A binder for this site has to cover a patch of β-strands on which hydrophobic side chains lie among charged ones, so it must bury the first kind without stranding the second. The target is a bacterial DUF2283 domain-containing protein, and the binder is a nanobody. All structures and binding effects described here come from computation, and none has been measured in a laboratory.

Target sequence: MRLLYDEHGDVLDVFFTEHESEVAKAGYELRKGIVLYLTAKMLPAQLTLVNYHRLTQLPAIHFDELAAHSGQIRKKLLRVVSTPPLSAILRIDPKTNYGHIMSPALLDVCVA

Starting nanobody: DVQLVESGGGLVQPGGSLRLSCAASESRFSAYPMAWYRQGPGEQRELVAVINRYGKTDYADSVKGRFTISRDNAKNMVYLLMSNLRPEDTAVYYCNRLDGGPWGQGTQVTVSS

The predicted pose of the binder on its target:
Amino acid sequence: MRLLYDEHGDVLDVFFTEHESEVAKAGYELRKGIVLYLTAKMLPAQLTLVNYHRLTQLPAIHFDELAAHSGQIRKKLLRVVSTPPLSAILRIDPKTNYGHIMSPALLDVCVA
Amino acid sequence: DVQLVESGGGLVQPGGSLRLSCAASESRFSAYPMAWYRQGPGEQRELVAVINRYGKTDYADSVKGRFTISRDNAKNMVYLLMSNLRPEDTAVYYCNRLDGGPWGQGTQVTVSS
């Protein structure tokens, strides 16, 4: 996976595809400012974290938009977030929909 | 955020051009991929064009080569330049974040001779 950090906007983009210029076809906001983008095959393409530093400082994050999904869409989203590569970044309790950002490393990022 | 205002639609003859505009009130507009959707009579809303925050674009096959999406992050604007319009392009056009959310009123495009 590849990280791009926009220091001016405090936006972290995480790309999971081999081609960083690939444009996702669907997005799912898990909570305000945390958006998961998927390929047409429902595979992870990108994760976007808006106000990244603020998000990492929260003691717990409520993934309320994820909680609002139901049925097959929710099952697919939970599968994506609970397995690699997303499980290395997000920790979400599917019963409570509370979680944390699991990015402990300070990373050098390129401004795109 | 939830306030999106589409404009620039109208009645146009086949082969004509229109430029749609989308004004977004959200201050973090530049952080998100944006998209244009359209919904024809009795049809489901369909994705027409997408542009990510870095300016990379993609299009539905039905509009490739005829439509161009662009954005101006300083003005919180997204545009859709539509060329060589066909009657099949008749629809209400909506802009939104690619992840969806509350929809604006849209702007009607009617292509008729």

Residues are numbered sequentially along each chain, with no antibody numbering scheme. Each step makes one or two swaps in the binder and is compared with the template, the best design so far.

We begin with phenylalanine in place of Tyr32, and predicted affinity is lower. In CDR1, the tyrosine rests against the target's Val35 and Val50. Phenylalanine should suit two valines, yet the variant has no reliable docked position. The contacts do not explain why the hydroxyl would matter.

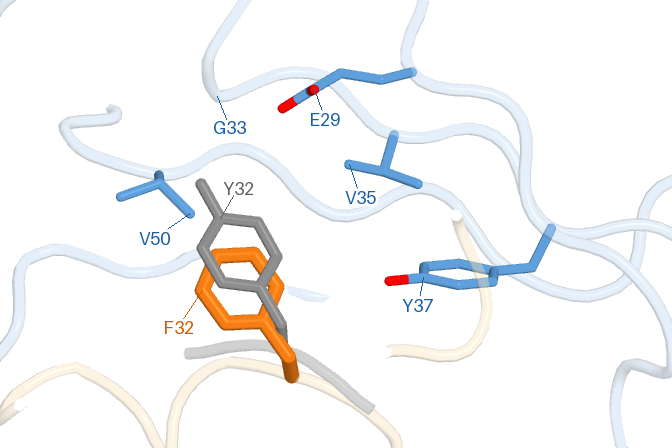
Phenylalanine in place of Tyr32 near the target's Val35 and Val50, with the old side chain gray, the new one orange and target residues blue. Here and below, any dashes link polar atoms that lie close in one sampled model; the discussion ignores those that don't recur across predictions.

Threonine in place of Arg28, together with aspartate in place of Arg53, has a negative predicted effect. Arg28, in CDR1, hydrogen-bonds to the target's Gly9 backbone and Asn51. Arg53, in CDR2, forms salt bridges with the target's Asp6 and Asp13 and leans on Val11. The variant cannot be placed with confidence. An acid facing two acids is a likely cause, but the swaps are not separated here.

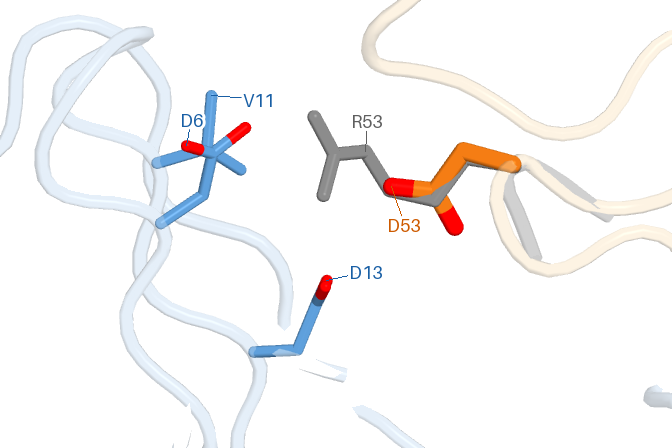
Aspartate in place of Arg53, laid onto the earlier pose, with the target's Asp6, Val11 and Asp13.

With lysine in place of Arg53, computed binding is about the same. The binder shifts, however: the lysine lies on the target's Phe15 and pairs with Glu20, close to the like charge of Arg2. The binder's Arg28 leaves its old partners and takes over the salt bridge to the target's Asp13. A similar result can thus conceal a different interface. The template keeps Arg53.

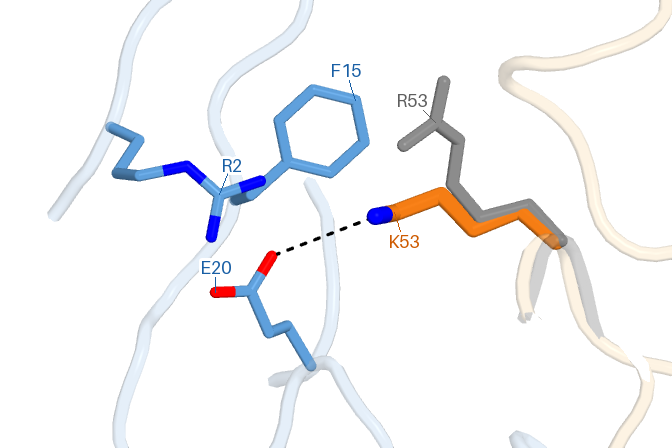
Lysine in place of Arg53, with the old binder laid onto the new pose, beside the target's Arg2, Phe15 and Glu20.

A design with asparagine in place of Tyr54 is predicted to bind more weakly. This CDR2 tyrosine covers the target's Leu4 and Asp13 and hydrogen-bonds to that aspartate. Asparagine probably lacks the reach and surface to do both jobs, and no dependable pose emerges.

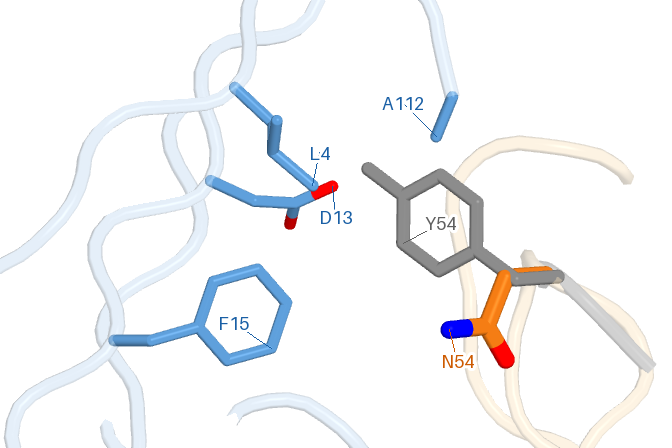
Asparagine in place of Tyr54, laid onto the earlier pose, with the target's Leu4, Asp13 and Phe15.

Computed binding goes down with glutamate in place of Arg53 and glutamine in place of Arg97. Arg97, in CDR3, forms a salt bridge with the target's Glu29, so this step removes positive charge from two acidic spots and puts an acid at one of them. The docking becomes uncertain, and neither swap can be blamed alone.

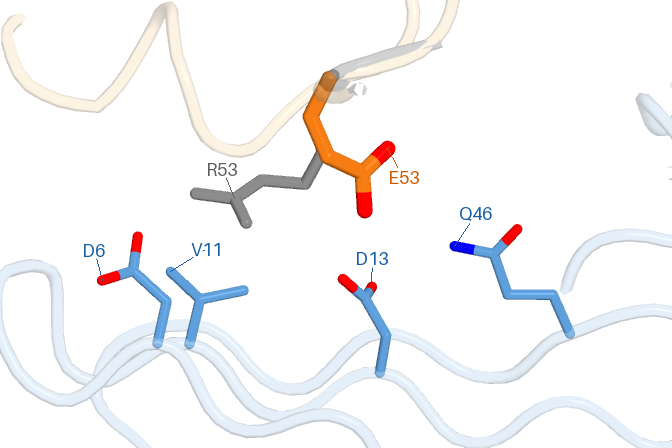
Glutamate in place of Arg53, laid onto the earlier pose, with the target's Asp6, Val11 and Asp13.

Leucine in place of Tyr59 leaves predicted affinity essentially unchanged. The tyrosine, in CDR2, only grazes the target's Lys25, and leucine makes no lasting contact, so there seems little to gain or lose. Tyr59 stays.

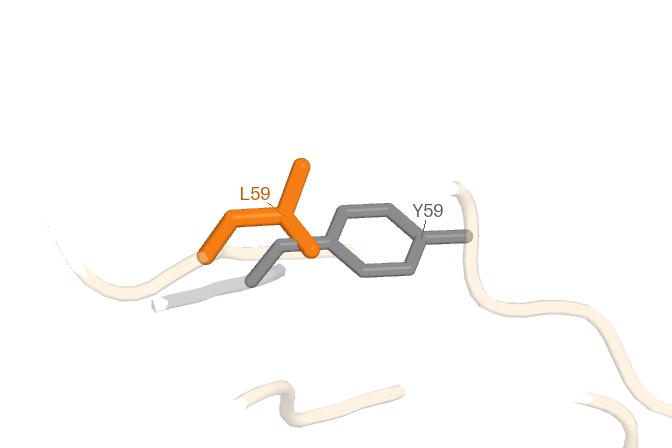
Leucine in place of Tyr59, with no target residue near enough to be drawn.

For leucine in place of Arg28, the predicted effect is negative. A hydrocarbon side chain cannot supply the hydrogen bonds to the target's Gly9 backbone and Asn51, which may be why the variant finds no convincing pose.

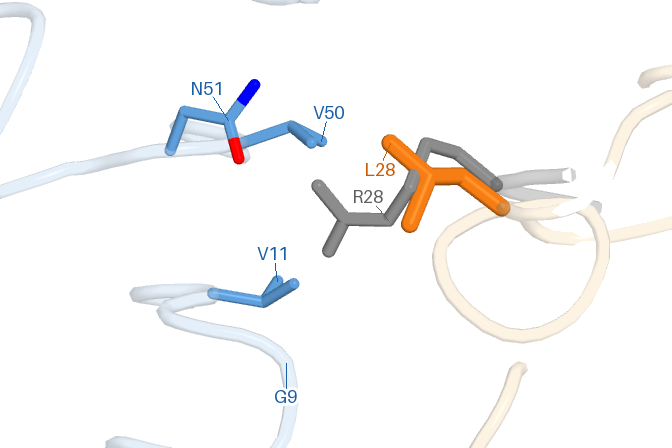
Leucine in place of Arg28, near the target's Gly9, Val11, Val50 and Asn51.

Phenylalanine in place of Arg97 lowers predicted affinity. The ring offers no charge to answer the target's Glu29, and the binder's placement becomes unreliable.

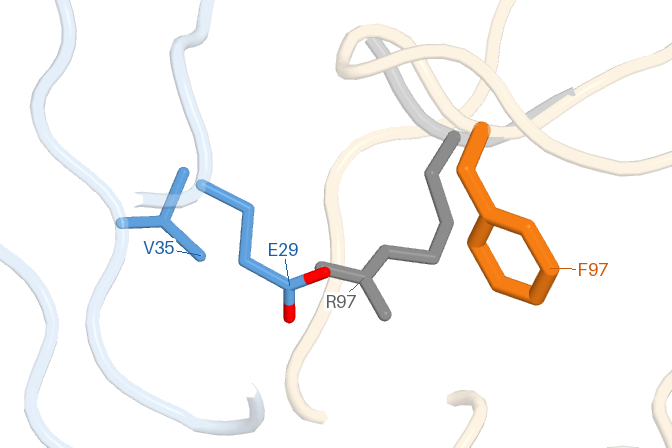
Phenylalanine in place of Arg97, near the target's Glu29 and Val35.

With valine in place of Arg97, computed binding also goes down, again without a trustworthy pose. A large and a small hydrophobic residue fare alike, which suggests that the missing salt bridge to the target's Glu29 matters more than size. The template is still the starting design.

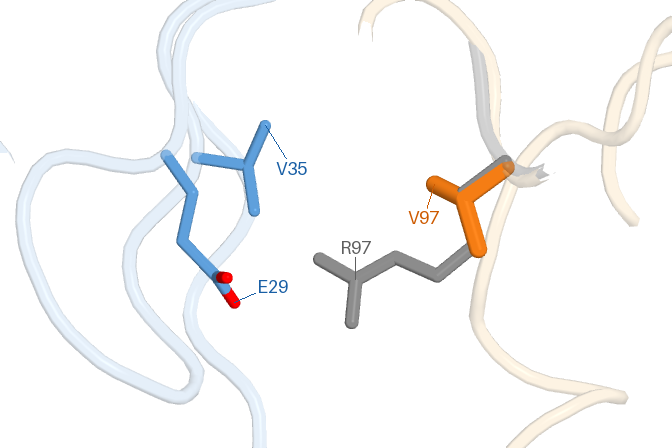
Valine in place of Arg97, laid onto the earlier pose, with the target's Glu29 and Val35.

Methionine in place of Pro33, combined with asparagine in place of Asp99, is predicted to bind far more tightly. In CDR1, the proline touches only the target's Tyr37. Methionine keeps that contact, reaches Ala24 and adds a backbone hydrogen bond to Tyr37, plausibly helped by the amide hydrogen that proline lacks.

In CDR3, Asp99 lies against the target's Gly27, Tyr28 and Val35, but close to the like charge of Glu29. Asparagine keeps only Gly27 of those packing partners and trades the likely repulsion for a hydrogen bond to Glu29. The binder's Arg28 and Ala31 also settle against the target's Val50 and Val11, respectively. Either swap could account for the gain, and both enter the template.

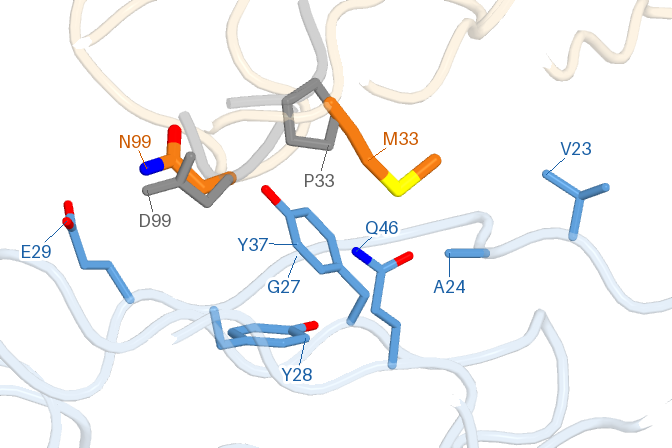
Methionine in place of Pro33 and asparagine in place of Asp99, with the target's Ala24, Gly27, Glu29 and Tyr37.

Histidine in place of Tyr54 gives lower predicted affinity. In the new template, the tyrosine covers the target's Phe15 as well as Leu4 and Asp13. Histidine retains Leu4 and the hydrogen bond to Asp13, but its smaller ring loses the rest of the packing, and the binder's Tyr32 comes off the target's Val50. The hydrogen bond is apparently not enough.

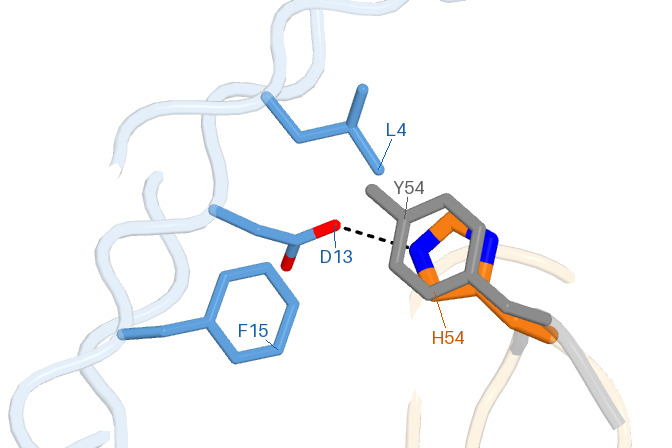
Histidine in place of Tyr54, with the target's Leu4, Asp13 and Phe15.

Computed binding goes down sharply with lysine in place of Tyr54. One might expect a salt bridge to the target's Asp13, but none forms, and the lysine touches only Leu4. Small gains elsewhere do not compensate. Losing the ring while putting a charge beside a hydrophobic patch may explain the size of the drop.

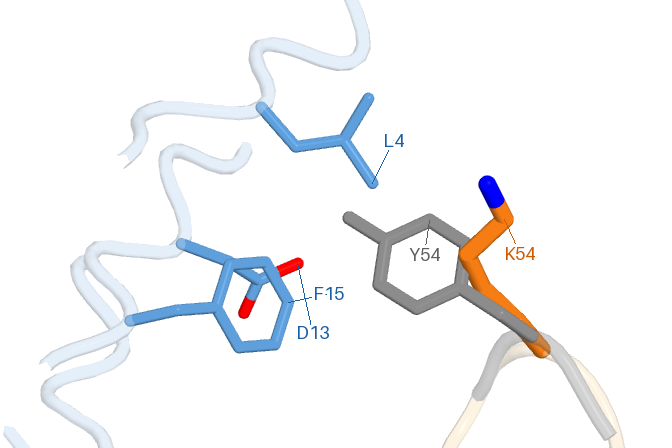
Lysine in place of Tyr54, with the target's Leu4, Asp13 and Phe15.

Asparagine in place of Asp58 has a positive predicted effect. This CDR2 residue stays against the target's Val23, while its salt bridge to Lys25 becomes a hydrogen bond. The binder's Met33 also gains contact with the target's Gln46. Giving up a salt bridge may pay because a neutral amide is cheaper to bury beside a valine. Asn58 joins the template.

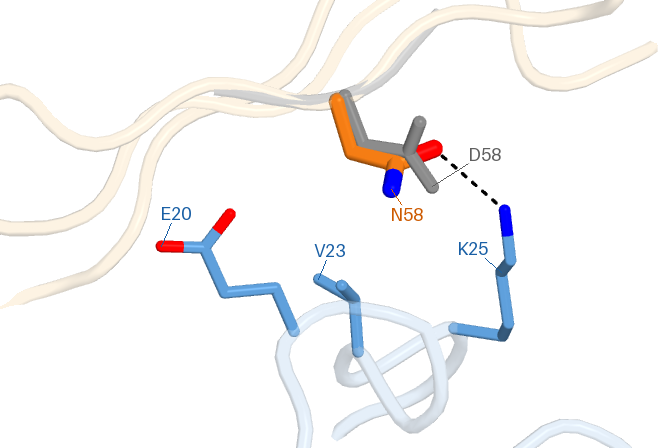
Asparagine in place of Asp58, with the target's Val23 and Lys25.

Tyrosine in place of Lys56 makes little difference to computed binding. In this template the CDR2 lysine forms a salt bridge with the target's Glu20, and tyrosine lies against the same residue. The two interactions seem about equally useful, and Lys56 is retained.

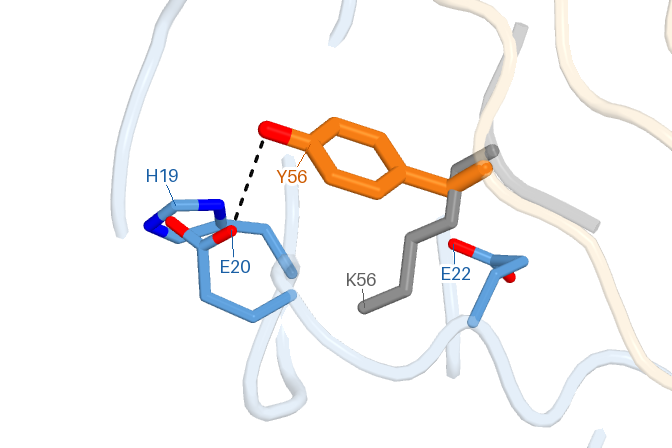
Tyrosine in place of Lys56, near the target's His19, Glu20 and Glu22.

Phenylalanine in place of Tyr32, now tried on the current template, is predicted to bind more weakly. This time the ring visibly keeps its contacts with the target's Val35 and Val50. The only loss is distant, between the binder's framework Leu47 and the target's Lys25, so the contacts give no clear reason.

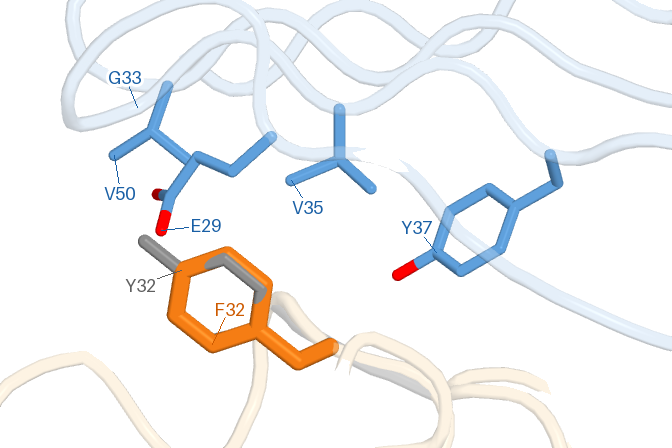
Phenylalanine in place of Tyr32, with the target's Glu29, Val35 and Val50.

With isoleucine in place of Gly100, predicted affinity is higher. The CDR3 glycine has no stable target contact, whereas isoleucine lies against the target's Gly27 and Glu29, probably covering surface that was going unused. The binder's Tyr32 also leaves the target's Val50 and gains a hydrogen bond to Glu29. Ile100 is carried forward.

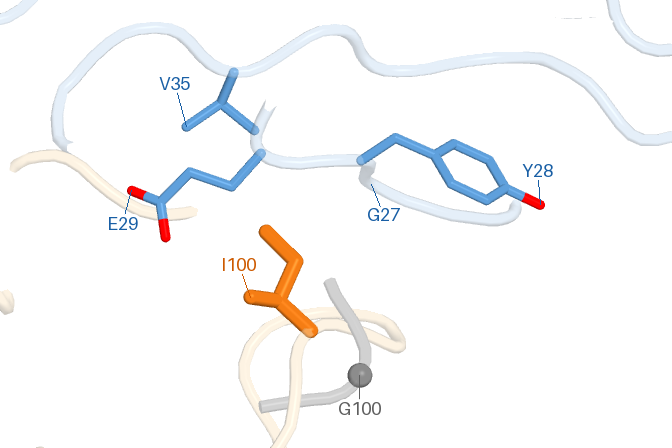
Isoleucine in place of Gly100, with the target's Gly27, Tyr28 and Glu29.

Lysine in place of Arg28 has a roughly neutral predicted effect. The arginine by now simply rests on the target's Val50. Lysine does the same and restores hydrogen bonds to the Gly9 backbone and Asn51, with no evident net benefit. Either long, basic side chain seems to serve, and Arg28 remains.

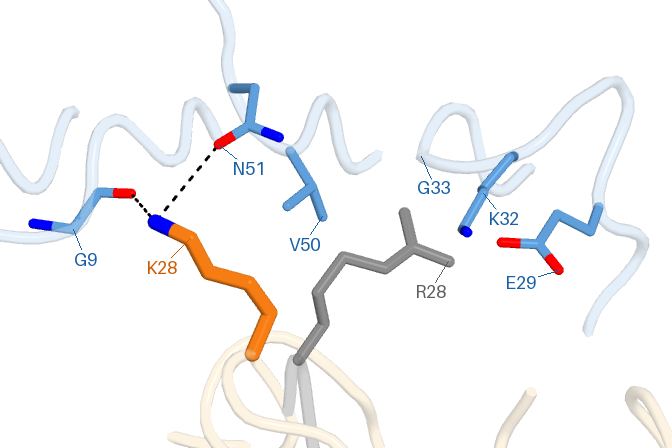
Lysine in place of Arg28, with the target's Gly9, Val50 and Asn51.

Aspartate in place of Ala31, along with isoleucine in place of Leu98, makes predicted affinity much lower. Ala31, in CDR1, touches the target's Val11. Leu98, in CDR3, nestles among the target's Ala24, Lys25, Ala26 and Tyr37, and its backbone hydrogen-bonds to that of Gly27. No credible pose remains. A charge against a valine could be responsible, as could a β-branched side chain in a snug site.

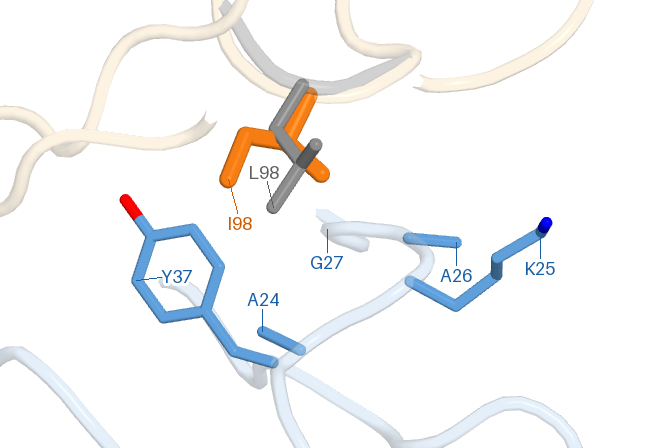
Isoleucine in place of Leu98, with the target's Ala24, Lys25, Ala26, Gly27 and Tyr37.

Computed binding goes down for methionine in place of Tyr54. Methionine touches the target's Leu4 but loses Phe15 and Asp13, including the hydrogen bond. The binder's Arg53 picks up Asp13, while its Arg28, Ala31 and Leu47 each lose a contact. Hydrophobic character alone does not appear to replace this tyrosine.

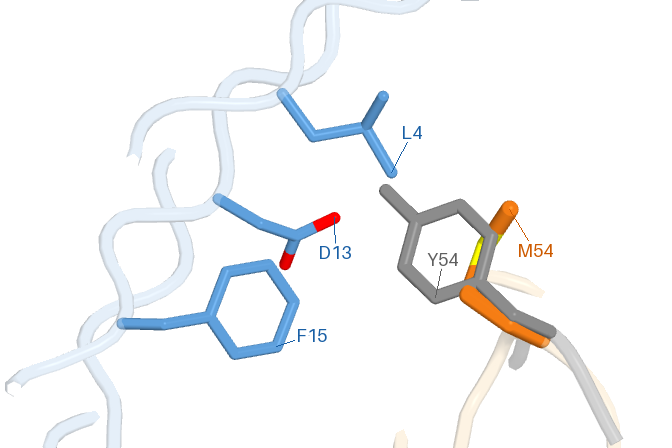
Methionine in place of Tyr54, with the target's Leu4, Asp13 and Phe15.

The best design overall therefore carries Met33, Asn58, Asn99 and Ile100. It is predicted to bind far more tightly than the starting nanobody, with a confidently modelled interface.

Final nanobody: DVQLVESGGGLVQPGGSLRLSCAASESRFSAYMMAWYRQGPGEQRELVAVINRYGKTNYADSVKGRFTISRDNAKNMVYLLMSNLRPEDTAVYYCNRLNIGPWGQGTQVTVSS

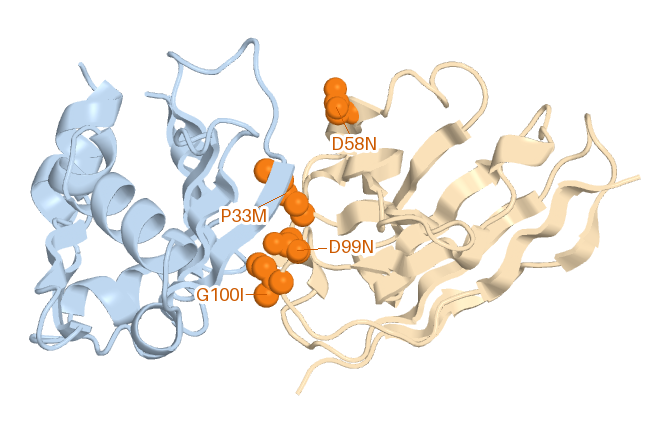
The whole final complex, with the target pale blue, the binder pale orange and the side chains that differ from the start as orange spheres.

For this target, the predictions favor a binder that meets the exposed acids while covering the hydrophobic surface beside them. Arg53 pairs with the target's Asp6, and Arg97 with Glu29. Position 54 favors tyrosine, which spans the target's Leu4 and Phe15 and hydrogen-bonds to Asp13. Position 32 favors tyrosine too, lying on the target's Val35 and bonding to Glu29. Binder position 28 accepts arginine or lysine, while 56 and 59 tolerate the swaps tried.

Much of the remaining packing comes from the binder's Met33, Leu98 and Ile100, along the target's stretch from Ala24 to Glu29 and against Tyr37. Neutral amides are favored over aspartate at binder positions 58 and 99, although the evidence for Asn99 is shared with Met33. The predictions argue against hydrophobic replacements for Arg28 or Arg97, removing the hydroxyl of Tyr32, and smaller or nonaromatic residues at 54. Less certainly, since they are seen only in paired swaps, they also discourage acids at binder positions 31 and 53 and isoleucine at 98.